# Antibody Fv design against a bacterial HMA domain

## The target and its site

The target was an HMA (heavy-metal-associated) domain-containing protein from the Terrabacteria group, and the sequence used may represent a single domain of it.

Target sequence: MTSPSTSGSCCSSDGSCGSATAADGQGVGVTTVYKVSGMTCGHCEGAVSKEISALDGVTAVKAVAASGEVTVTSGAPLEEEAVRAAVDEAGYELVGTA

The site combined two helical stretches with neighbouring loops, presenting acidic side chains, exposed backbone and a pair of cysteines. The binder was a 223-residue antibody Fv. Its residues are labelled HC (heavy chain) or LC (light chain), and numbering is sequential along each chain shown.

Starting design: VH: QVQLKESGPGLVAPSQSLSITCTVSGFSLSLHRANWVRQPPGKGLEWLGMIYYGGSTEYNSALKSRLSISKDNSKSQVFLKMNSLHTDDTARYYCARRTGLGFQYWGQGTTLTVSS VL: DIQMTQSPASLSASVGETVTITCRASGNIDDDLAWYQQKQGKSPQLLVYYGDHLFDGVPSRFSGSGSGTQYSLKINSLQPEDFGSYYCQHNGDYPLTFGGGTKLEIK

A model of the two together, with the target as the first chain:
Amino acid sequence: MTSPSTSGSCCSSDGSCGSATAADGQGVGVTTVYKVSGMTCGHCEGAVSKEISALDGVTAVKAVAASGEVTVTSGAPLEEEAVRAAVDEAGYELVGTA
Amino acid sequence: QVQLKESGPGLVAPSQSLSITCTVSGFSLSLHRANWVRQPPGKGLEWLGMIYYGGSTEYNSALKSRLSISKDNSKSQVFLKMNSLHTDDTARYYCARRTGLGFQYWGQGTTLTVSS
Amino acid sequence: DIQMTQSPASLSASVGETVTITCRASGNIDDDLAWYQQKQGKSPQLLVYYGDHLFDGVPSRFSGSGSGTQYSLKINSLQPEDFGSYYCQHNGDYPLTFGGGTKLEIK
Repeated sequence: MTSPSTSGSCCSSDGSCGSATAADGQGVGVTTVYKVSGMTCGHCEGAVSKEISALDGVTAVKAVAASGEVTVTSGAPLEEEAVRAAVDEAGYELVGTA
Repeated sequence: QVQLKESGPGLVAPSQSLSITCTVSGFSLSLHRANWVRQPPGKGLEWLGMIYYGGSTEYNSALKSRLSISKDNSKSQVFLKMNSLHTDDTARYYCARRTGLGFQYWGQGTTLTVSS
Repeated sequence: DIQMTQSPASLSASVGETVTITCRASGNIDDDLAWYQQKQGKSPQLLVYYGDHLFDGVPSRFSGSGSGTQYSLKINSLQPEDFGSYYCQHNGDYPLTFGGGTKLEIK
């Protein structure tokens, strides 16, 4: 990873610099699979993905209603209460990790 | 459980300002949004505005110039201020929590009467 | 801003009848349409979300349908507890708006 200066940085405030190889200590992206109850359709998947994507440090979200699994990639581990609140705002319930 | 409870002055004269407080429990205002909705007697529901967990706001376009929504996360309180009251502002005022499904959680509402 | 046009404004029906209430959005709302029931003196209660999904605990005689800009709430075999007011609401981008309401009265 290039090590940009503050004025020319390739890193964003959302932690995008923290993917697999980071210049200043190396973040490795973490992937966590959450279990969410109540998702039944594509609208549900979209709502959950939208709310979780708004959390700081999240770079990818995949929600699958059929399994109730939500795969989240982030620069660092997320606080469970922040993920729970995002799932609650979408209208569903975080039941744990897979 | 999620609960919201409004409290306000009940009666206010025209041209004065309304201030209503919503006290919430069962969820954190630092992580969740809050909304205000009103209903004039015998009439329909009107969304007034909302505040994001980060403090930014959205307002009903027709009332925007007279509305201000704020909050105090540490007190679990959301505030509605409306300036330049008119008798048409007589209504029941609700605070509510909206999710991706809709308005799932409502307070009981508080009645404001604007009368001289 | 999206305007919601709800009809009829009032409706009289007998217990056991089937009624339909309609709601039209002035623009695309991506099926982000909710229906509420409000009994006199009470706060509104969510009935339907995403246009056709029944909220948990709502009796199956209620159903939502529609897409695009046209939506309906149908109540089969009307019961005494179903009388009250009904509102549609687009639950998408701000600002949010409600339909004008339908007052459902016993005939």

All structures and binding outcomes described here came from computation, and none was measured.

In the starting model, HC Arg33 formed salt bridges with target Glu51 and Glu89. That same Glu89 paired with HC Arg97 and hydrogen-bonded to HC His32, while its backbone bonded to that of HC Gly100. HC Leu31 rested on target Glu81 and Ala85, and HC Thr99 and HC Leu101 covered the target loop around Gly91. LC Tyr50 lay against the target's cysteine pair. Each new design was made from, and compared with, the best one so far, called the working design.

## The acidic patch and the adjoining loops

The first design, HC p.Leu101Pro + LC p.Asp31Ser, ranked far lower than the start. HC Leu101, in CDR3, had packed against target Gly91 and Tyr92, whereas LC Asp31, in CDR1, had only grazed target His43. The variant could not be placed reliably on the target. Proline restricts the backbone and may have distorted CDR3, but the effects of the two mutations were not separated.

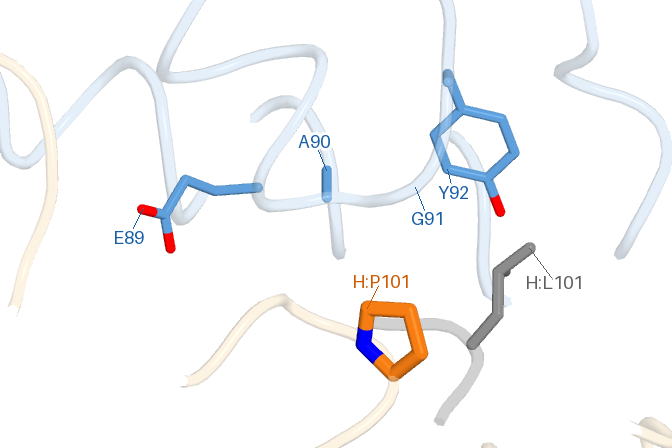
HC p.Leu101Pro near target Glu89, Ala90, Gly91 and Tyr92, with the old side chain in gray, the new one in orange and target residues in blue. Only one of the repeated predictions is pictured each time, with dashes for its possible hydrogen bonds; a bond that most other predictions lack is treated as absent in the text.

HC p.Arg33Phe + HC p.Thr99Asn was expected to reduce affinity sharply. Phenylalanine could not supply the positive charge with which HC Arg33, in CDR1, had engaged target Glu51 and Glu89. Asparagine put a more polar group where HC Thr99 had rested on target Gly91. Loss of charge pairing was a plausible cause, although either mutation could have contributed and no dependable model of the complex emerged.

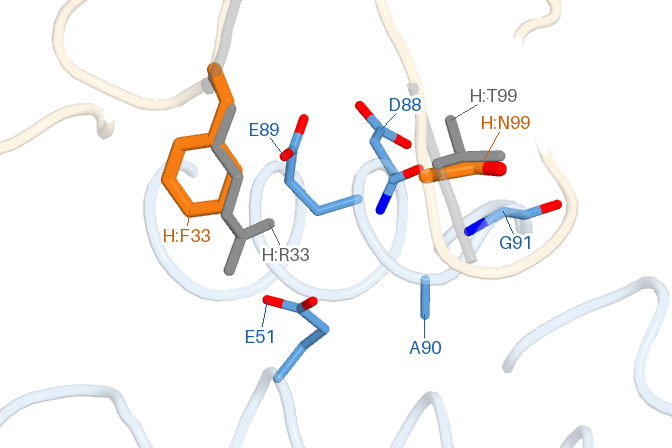
HC p.Arg33Phe + HC p.Thr99Asn laid onto the earlier design's pose, with target Glu51, Glu89 and Gly91.

With LC p.Asp32Glu, the ranking stayed about the same. The mutation kept the negative charge and added one methylene in CDR1, and neither side chain held a consistent contact with the target. It was not carried forward.

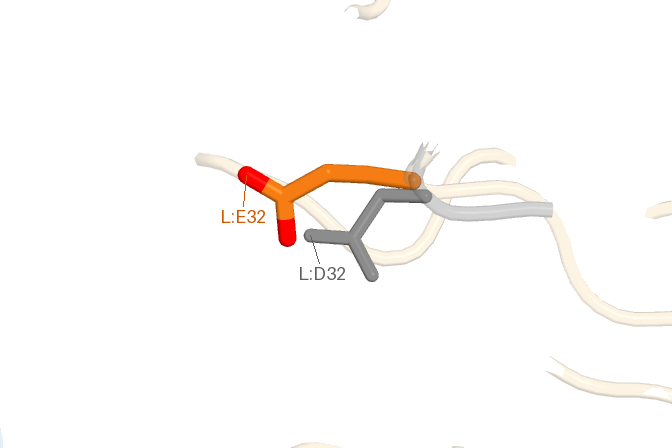
LC p.Asp32Glu, with no target residue close enough to be drawn.

LC p.Tyr50Trp ranked lower. The CDR2 tyrosine had lain against target Cys41, His43 and Cys44 and hydrogen-bonded to target Tyr92, while the tryptophan variant's placement was uncertain. Tryptophan is larger and lacks the phenolic hydroxyl, so the result suggested that aromatic character alone was insufficient here. The starting sequence remained the working design.

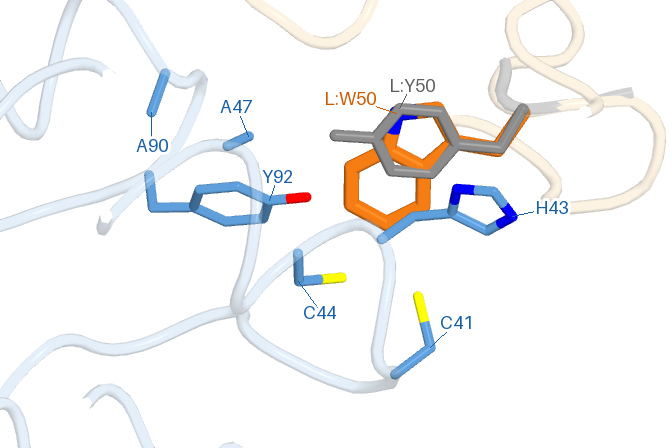
LC p.Tyr50Trp superimposed on the earlier design's pose, beside target Cys41, His43, Cys44 and Tyr92.

HC p.His32Tyr + HC p.Arg98Val + HC p.Leu101Lys was expected to enhance affinity greatly, and it became the working design. HC Tyr32 kept the histidine's packing against target Ala85 and Glu89, extended it to Asp88, and hydrogen-bonded to Asp88 in place of Glu89. HC Lys101 preserved the contact with target Gly91 and Tyr92 and added a hydrogen bond to the Gly91 backbone. HC Val98, like the arginine before it, only brushed target Glu89.

Elsewhere, HC Leu31 gained packing against target Ala82, and HC Arg33 against target Glu89. The longer reach of tyrosine and the polar tip of lysine offered reasonable explanations, but this design alone could not divide the credit.

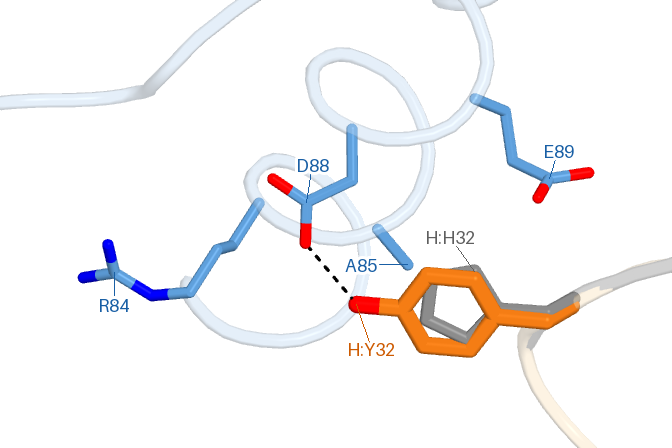
HC p.His32Tyr with target Arg84, Ala85, Asp88 and Glu89, the old binder laid onto the new pose.

## HC CDR1 and its neighbours

A large drop in rank followed HC p.Arg33Leu + HC p.Gly54Pro + LC p.Gly92Asp, and no reliable binding arrangement was found. HC Arg33 had supplied salt bridges to target Glu51 and Glu89, plus packing and a backbone hydrogen bond with Glu89. HC Gly54 had made no lasting contact, and LC Gly92 had only skimmed target Lys50. Placing a hydrophobic residue opposite the glutamates was again the likeliest problem, though the proline could also have strained HC CDR2.

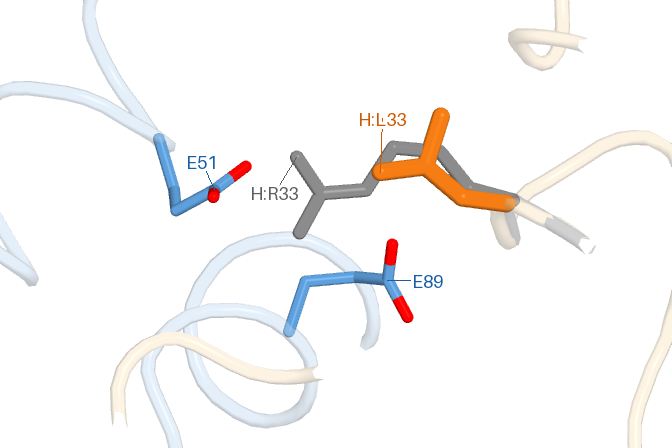
HC p.Arg33Leu laid onto the earlier design's pose, with target Glu51 and Glu89.

HC p.Tyr32Trp + HC p.Gly54Asn + LC p.Asp32Gly ranked far lower. It replaced both the tyrosine bonded to target Asp88 and LC Asp32, which in this working design hydrogen-bonded to target His43. HC Gly54 had no steady contact to lose. Tryptophan may have fitted the helix poorly, and glycine had no side chain to offer the histidine, but the complex was too uncertain to single out a cause.

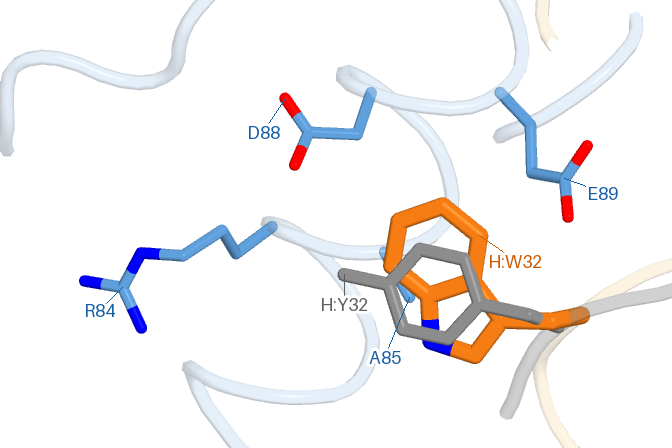
HC p.Tyr32Trp beside target Arg84, Ala85, Asp88 and Glu89.

On its own, HC p.Tyr32Met was expected to reduce affinity greatly. The tyrosine had covered target Ala85, Asp88 and Glu89, whereas the methionine variant found no convincing position on the target. Histidine and tyrosine had each provided a compact ring and a hydrogen bond to an acidic residue, a combination that flexible methionine probably could not reproduce. The working design kept its tyrosine.

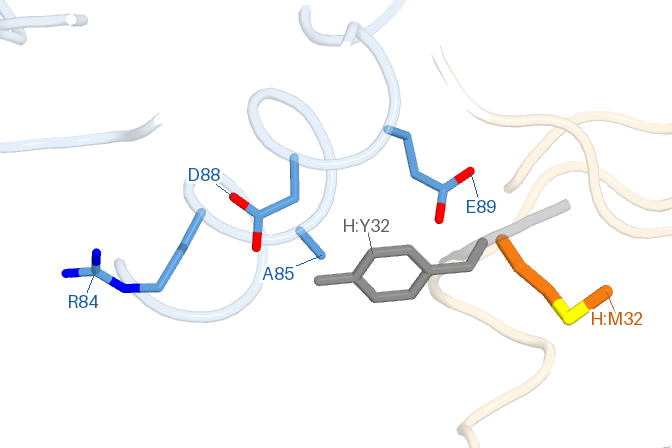
HC p.Tyr32Met with target Arg84, Ala85, Asp88 and Glu89.

## HC CDR3 and the CDR2 loops

The reversion HC p.Lys101Leu ranked lower. Leucine still touched target Gly91 but lost the hydrogen bond to its backbone and the packing against target Tyr92. This isolated a contribution from one member of the earlier triple mutation. Lysine probably suited the loop because its aliphatic stem could pack while its amine donated a hydrogen bond to a backbone carbonyl.

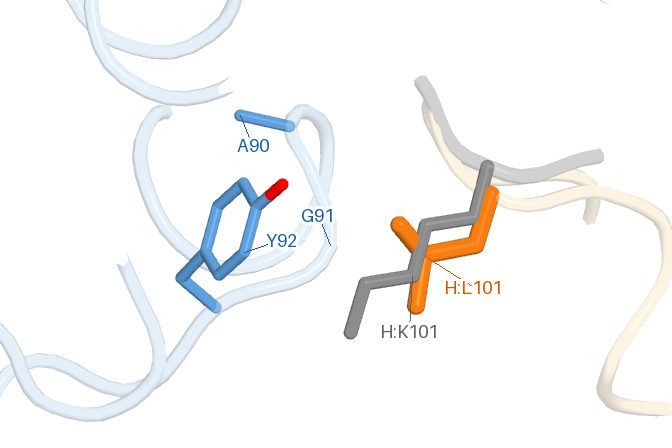
HC p.Lys101Leu next to target Ala90, Gly91 and Tyr92.

For HC p.Ser56Lys + LC p.His53Glu, the prediction was reduced affinity. Neither residue at HC position 56 engaged the target steadily. LC His53 had lightly touched target Thr40 and Cys41, and glutamate retained only the touch on Cys41, while LC Asp31 gained packing against target His43. These small changes did not clearly explain the decline.

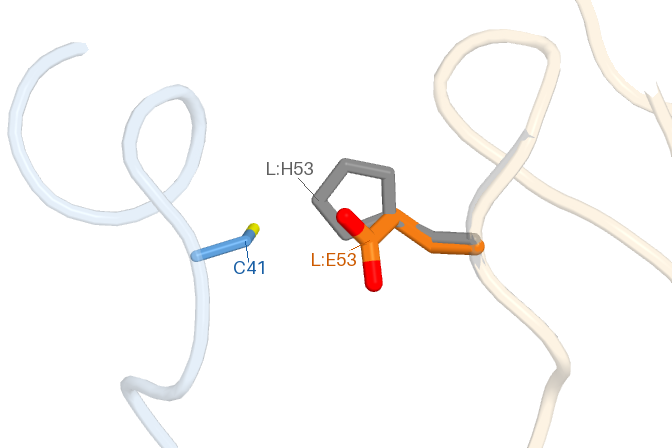
LC p.His53Glu near target Cys41, with the old binder laid onto the new pose.

HC p.Val98Ile ranked below the working design. Both side chains made only glancing contact with target Glu89, so the interface offered no explanation. The extra methylene may have affected packing within the antibody around CDR3.

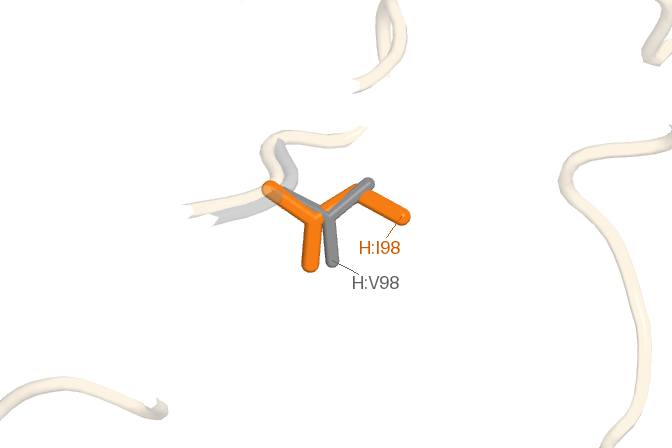
HC p.Val98Ile, with no target residue within drawing distance.

HC p.Gly55Leu was expected to reduce affinity and was not kept. Neither residue held a stable contact with the target. Glycine permits backbone angles that are unfavourable for leucine, so a change in the CDR2 turn was one possible reason.

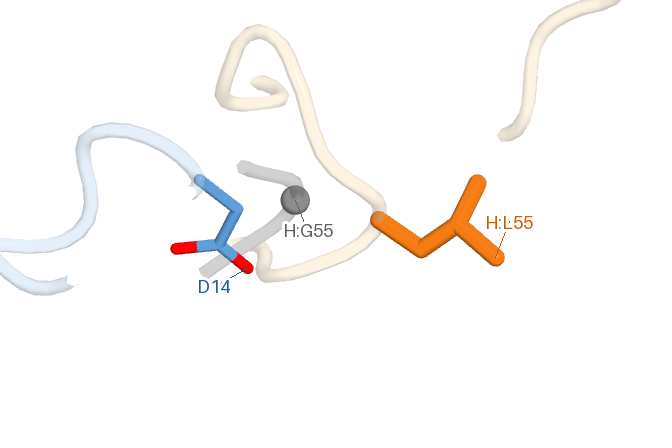
HC p.Gly55Leu shown with target Asp14.

HC p.Tyr53Lys ranked higher and became the working design. The CDR2 tyrosine had grazed target Ala54, and the lysine grazed target Leu55 instead. The binder shifted on the target, and HC Leu31 lost its packing against target Ala82. Direct contacts did not account for the gain, although added positive charge may have complemented the acidic target.

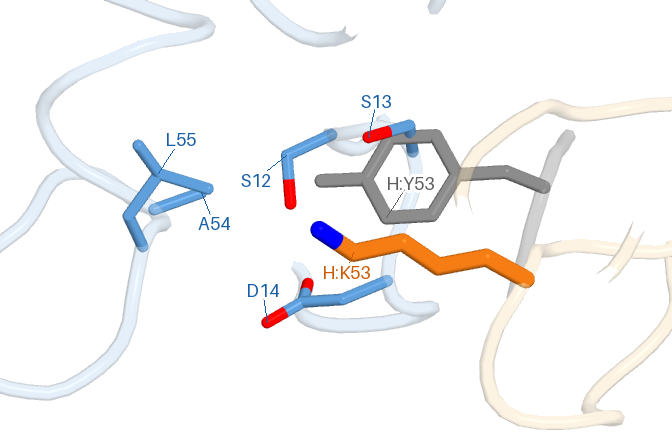
HC p.Tyr53Lys with target Ser12, Ser13, Asp14, Ala54 and Leu55.

## The polar contacts and the rim

LC p.Asp32Glu + LC p.Gly92Asp left predicted affinity essentially unchanged. LC Glu32 preserved the hydrogen bond to target His43 and added packing against it, while LC position 92, in CDR3, had no persistent contact before or after. The binder's placement moved, but the extra packing brought no net advantage, and neither mutation was adopted.

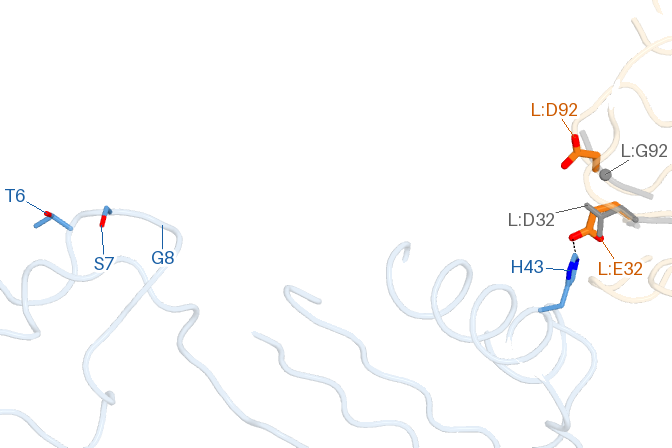
LC p.Asp32Glu + LC p.Gly92Asp with target Thr6, Ser7, Gly8 and His43.

HC p.Arg33Lys ranked about level with the working design. Lysine reproduced the salt bridges to target Glu51 and Glu89, along with the packing and backbone hydrogen bond at Glu89. Set beside the designs containing phenylalanine or leucine here, this suggested that positive charge on a long side chain mattered more than the guanidinium group itself. Arginine was retained.

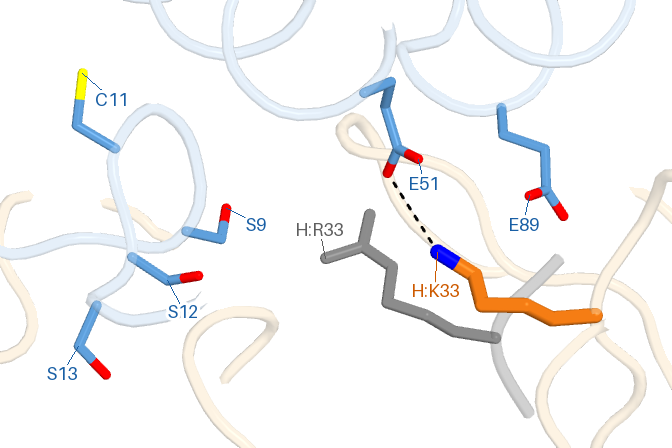
HC p.Arg33Lys with target Glu51 and Glu89, as well as Ser9, Cys11, Ser12 and Ser13.

HC p.Val98Ile + HC p.Gly100Leu + LC p.Asp32Asn was expected to reduce affinity by a wide margin. HC Leu100 gained packing against target Ala47, Glu51 and Ala90 and kept the backbone bond to Glu89, but lost the one glycine had made to Ala90. LC Asn32 no longer bonded to target His43, and LC Tyr50 lost its hydrogen bond to target Tyr92. HC Ile98, already unfavourable alone, still only brushed target Glu89. Bulk at HC position 100 may have disturbed the polar contacts, though its share of the loss was not isolated.

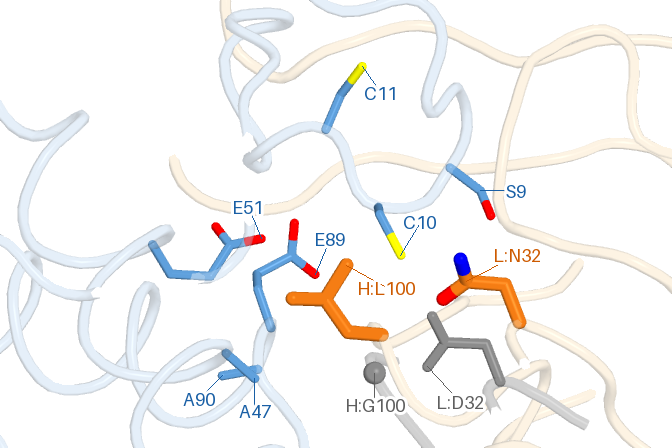
HC p.Gly100Leu + LC p.Asp32Asn with target residues including Ala47, Glu51, Glu89 and Ala90.

HC p.Tyr52Asp + HC p.Gly54Asn ranked higher, and both mutations were carried forward. Neither CDR2 position contacted the target consistently, before or after. The binder changed position, however, and LC Asp93 gained a salt bridge with target Lys50, so the benefit may have been indirect. HC p.Gly54Asn had also appeared in a design that ranked far lower, a reminder that a combination's result need not apply to each member.

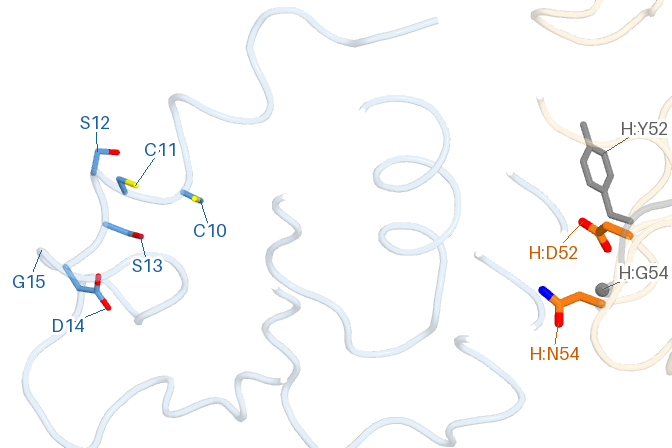
HC p.Tyr52Asp + HC p.Gly54Asn with the target stretch from Cys10 to Gly15.

## The whole interface

That last design was the best overall, with a confidently predicted interface and a rank far above the start. It carried HC p.His32Tyr + HC p.Tyr52Asp + HC p.Tyr53Lys + HC p.Gly54Asn + HC p.Arg98Val + HC p.Leu101Lys, with the LC unchanged.

Final design: VH: QVQLKESGPGLVAPSQSLSITCTVSGFSLSLYRANWVRQPPGKGLEWLGMIDKNGSTEYNSALKSRLSISKDNSKSQVFLKMNSLHTDDTARYYCARVTGKGFQYWGQGTTLTVSS VL: DIQMTQSPASLSASVGETVTITCRASGNIDDDLAWYQQKQGKSPQLLVYYGDHLFDGVPSRFSGSGSGTQYSLKINSLQPEDFGSYYCQHNGDYPLTFGGGTKLEIK

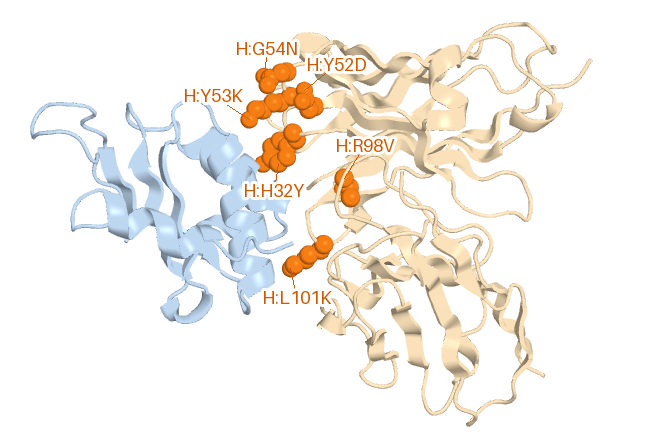
The whole final complex, with the target in pale blue, the binder in pale orange and side chains that differ from the start as orange spheres.

On the acidic helices, the predictions favoured arginine or lysine at HC position 33, paired with target Glu51 and Glu89, and tyrosine at HC position 32, reaching target Asp88. HC Leu31 packed alongside but was never varied. At the target's Gly91 and Tyr92, they favoured HC Lys101, which combined packing with hydrogen bonding, supported by HC Thr99 and the close backbone approach of HC Gly100. Near the target's cysteines, tyrosine was preferred to tryptophan at LC position 50. Either acidic side chain at LC position 32 could bond to target His43, and LC Asp93 complemented target Lys50.

The predictions disfavoured the single substitutions to methionine at HC 32, leucine at HC 55 or HC 101, and isoleucine at HC 98. Combined mutations also argued, less directly, against hydrophobic residues at HC 33, bulk at HC 100 and proline at HC 101. Overall, they favoured keeping salt bridges and hydrogen bonds over adding hydrophobic contact, and pointed to HC positions 52 to 54 as a place where polar substitutions could help with little direct contact.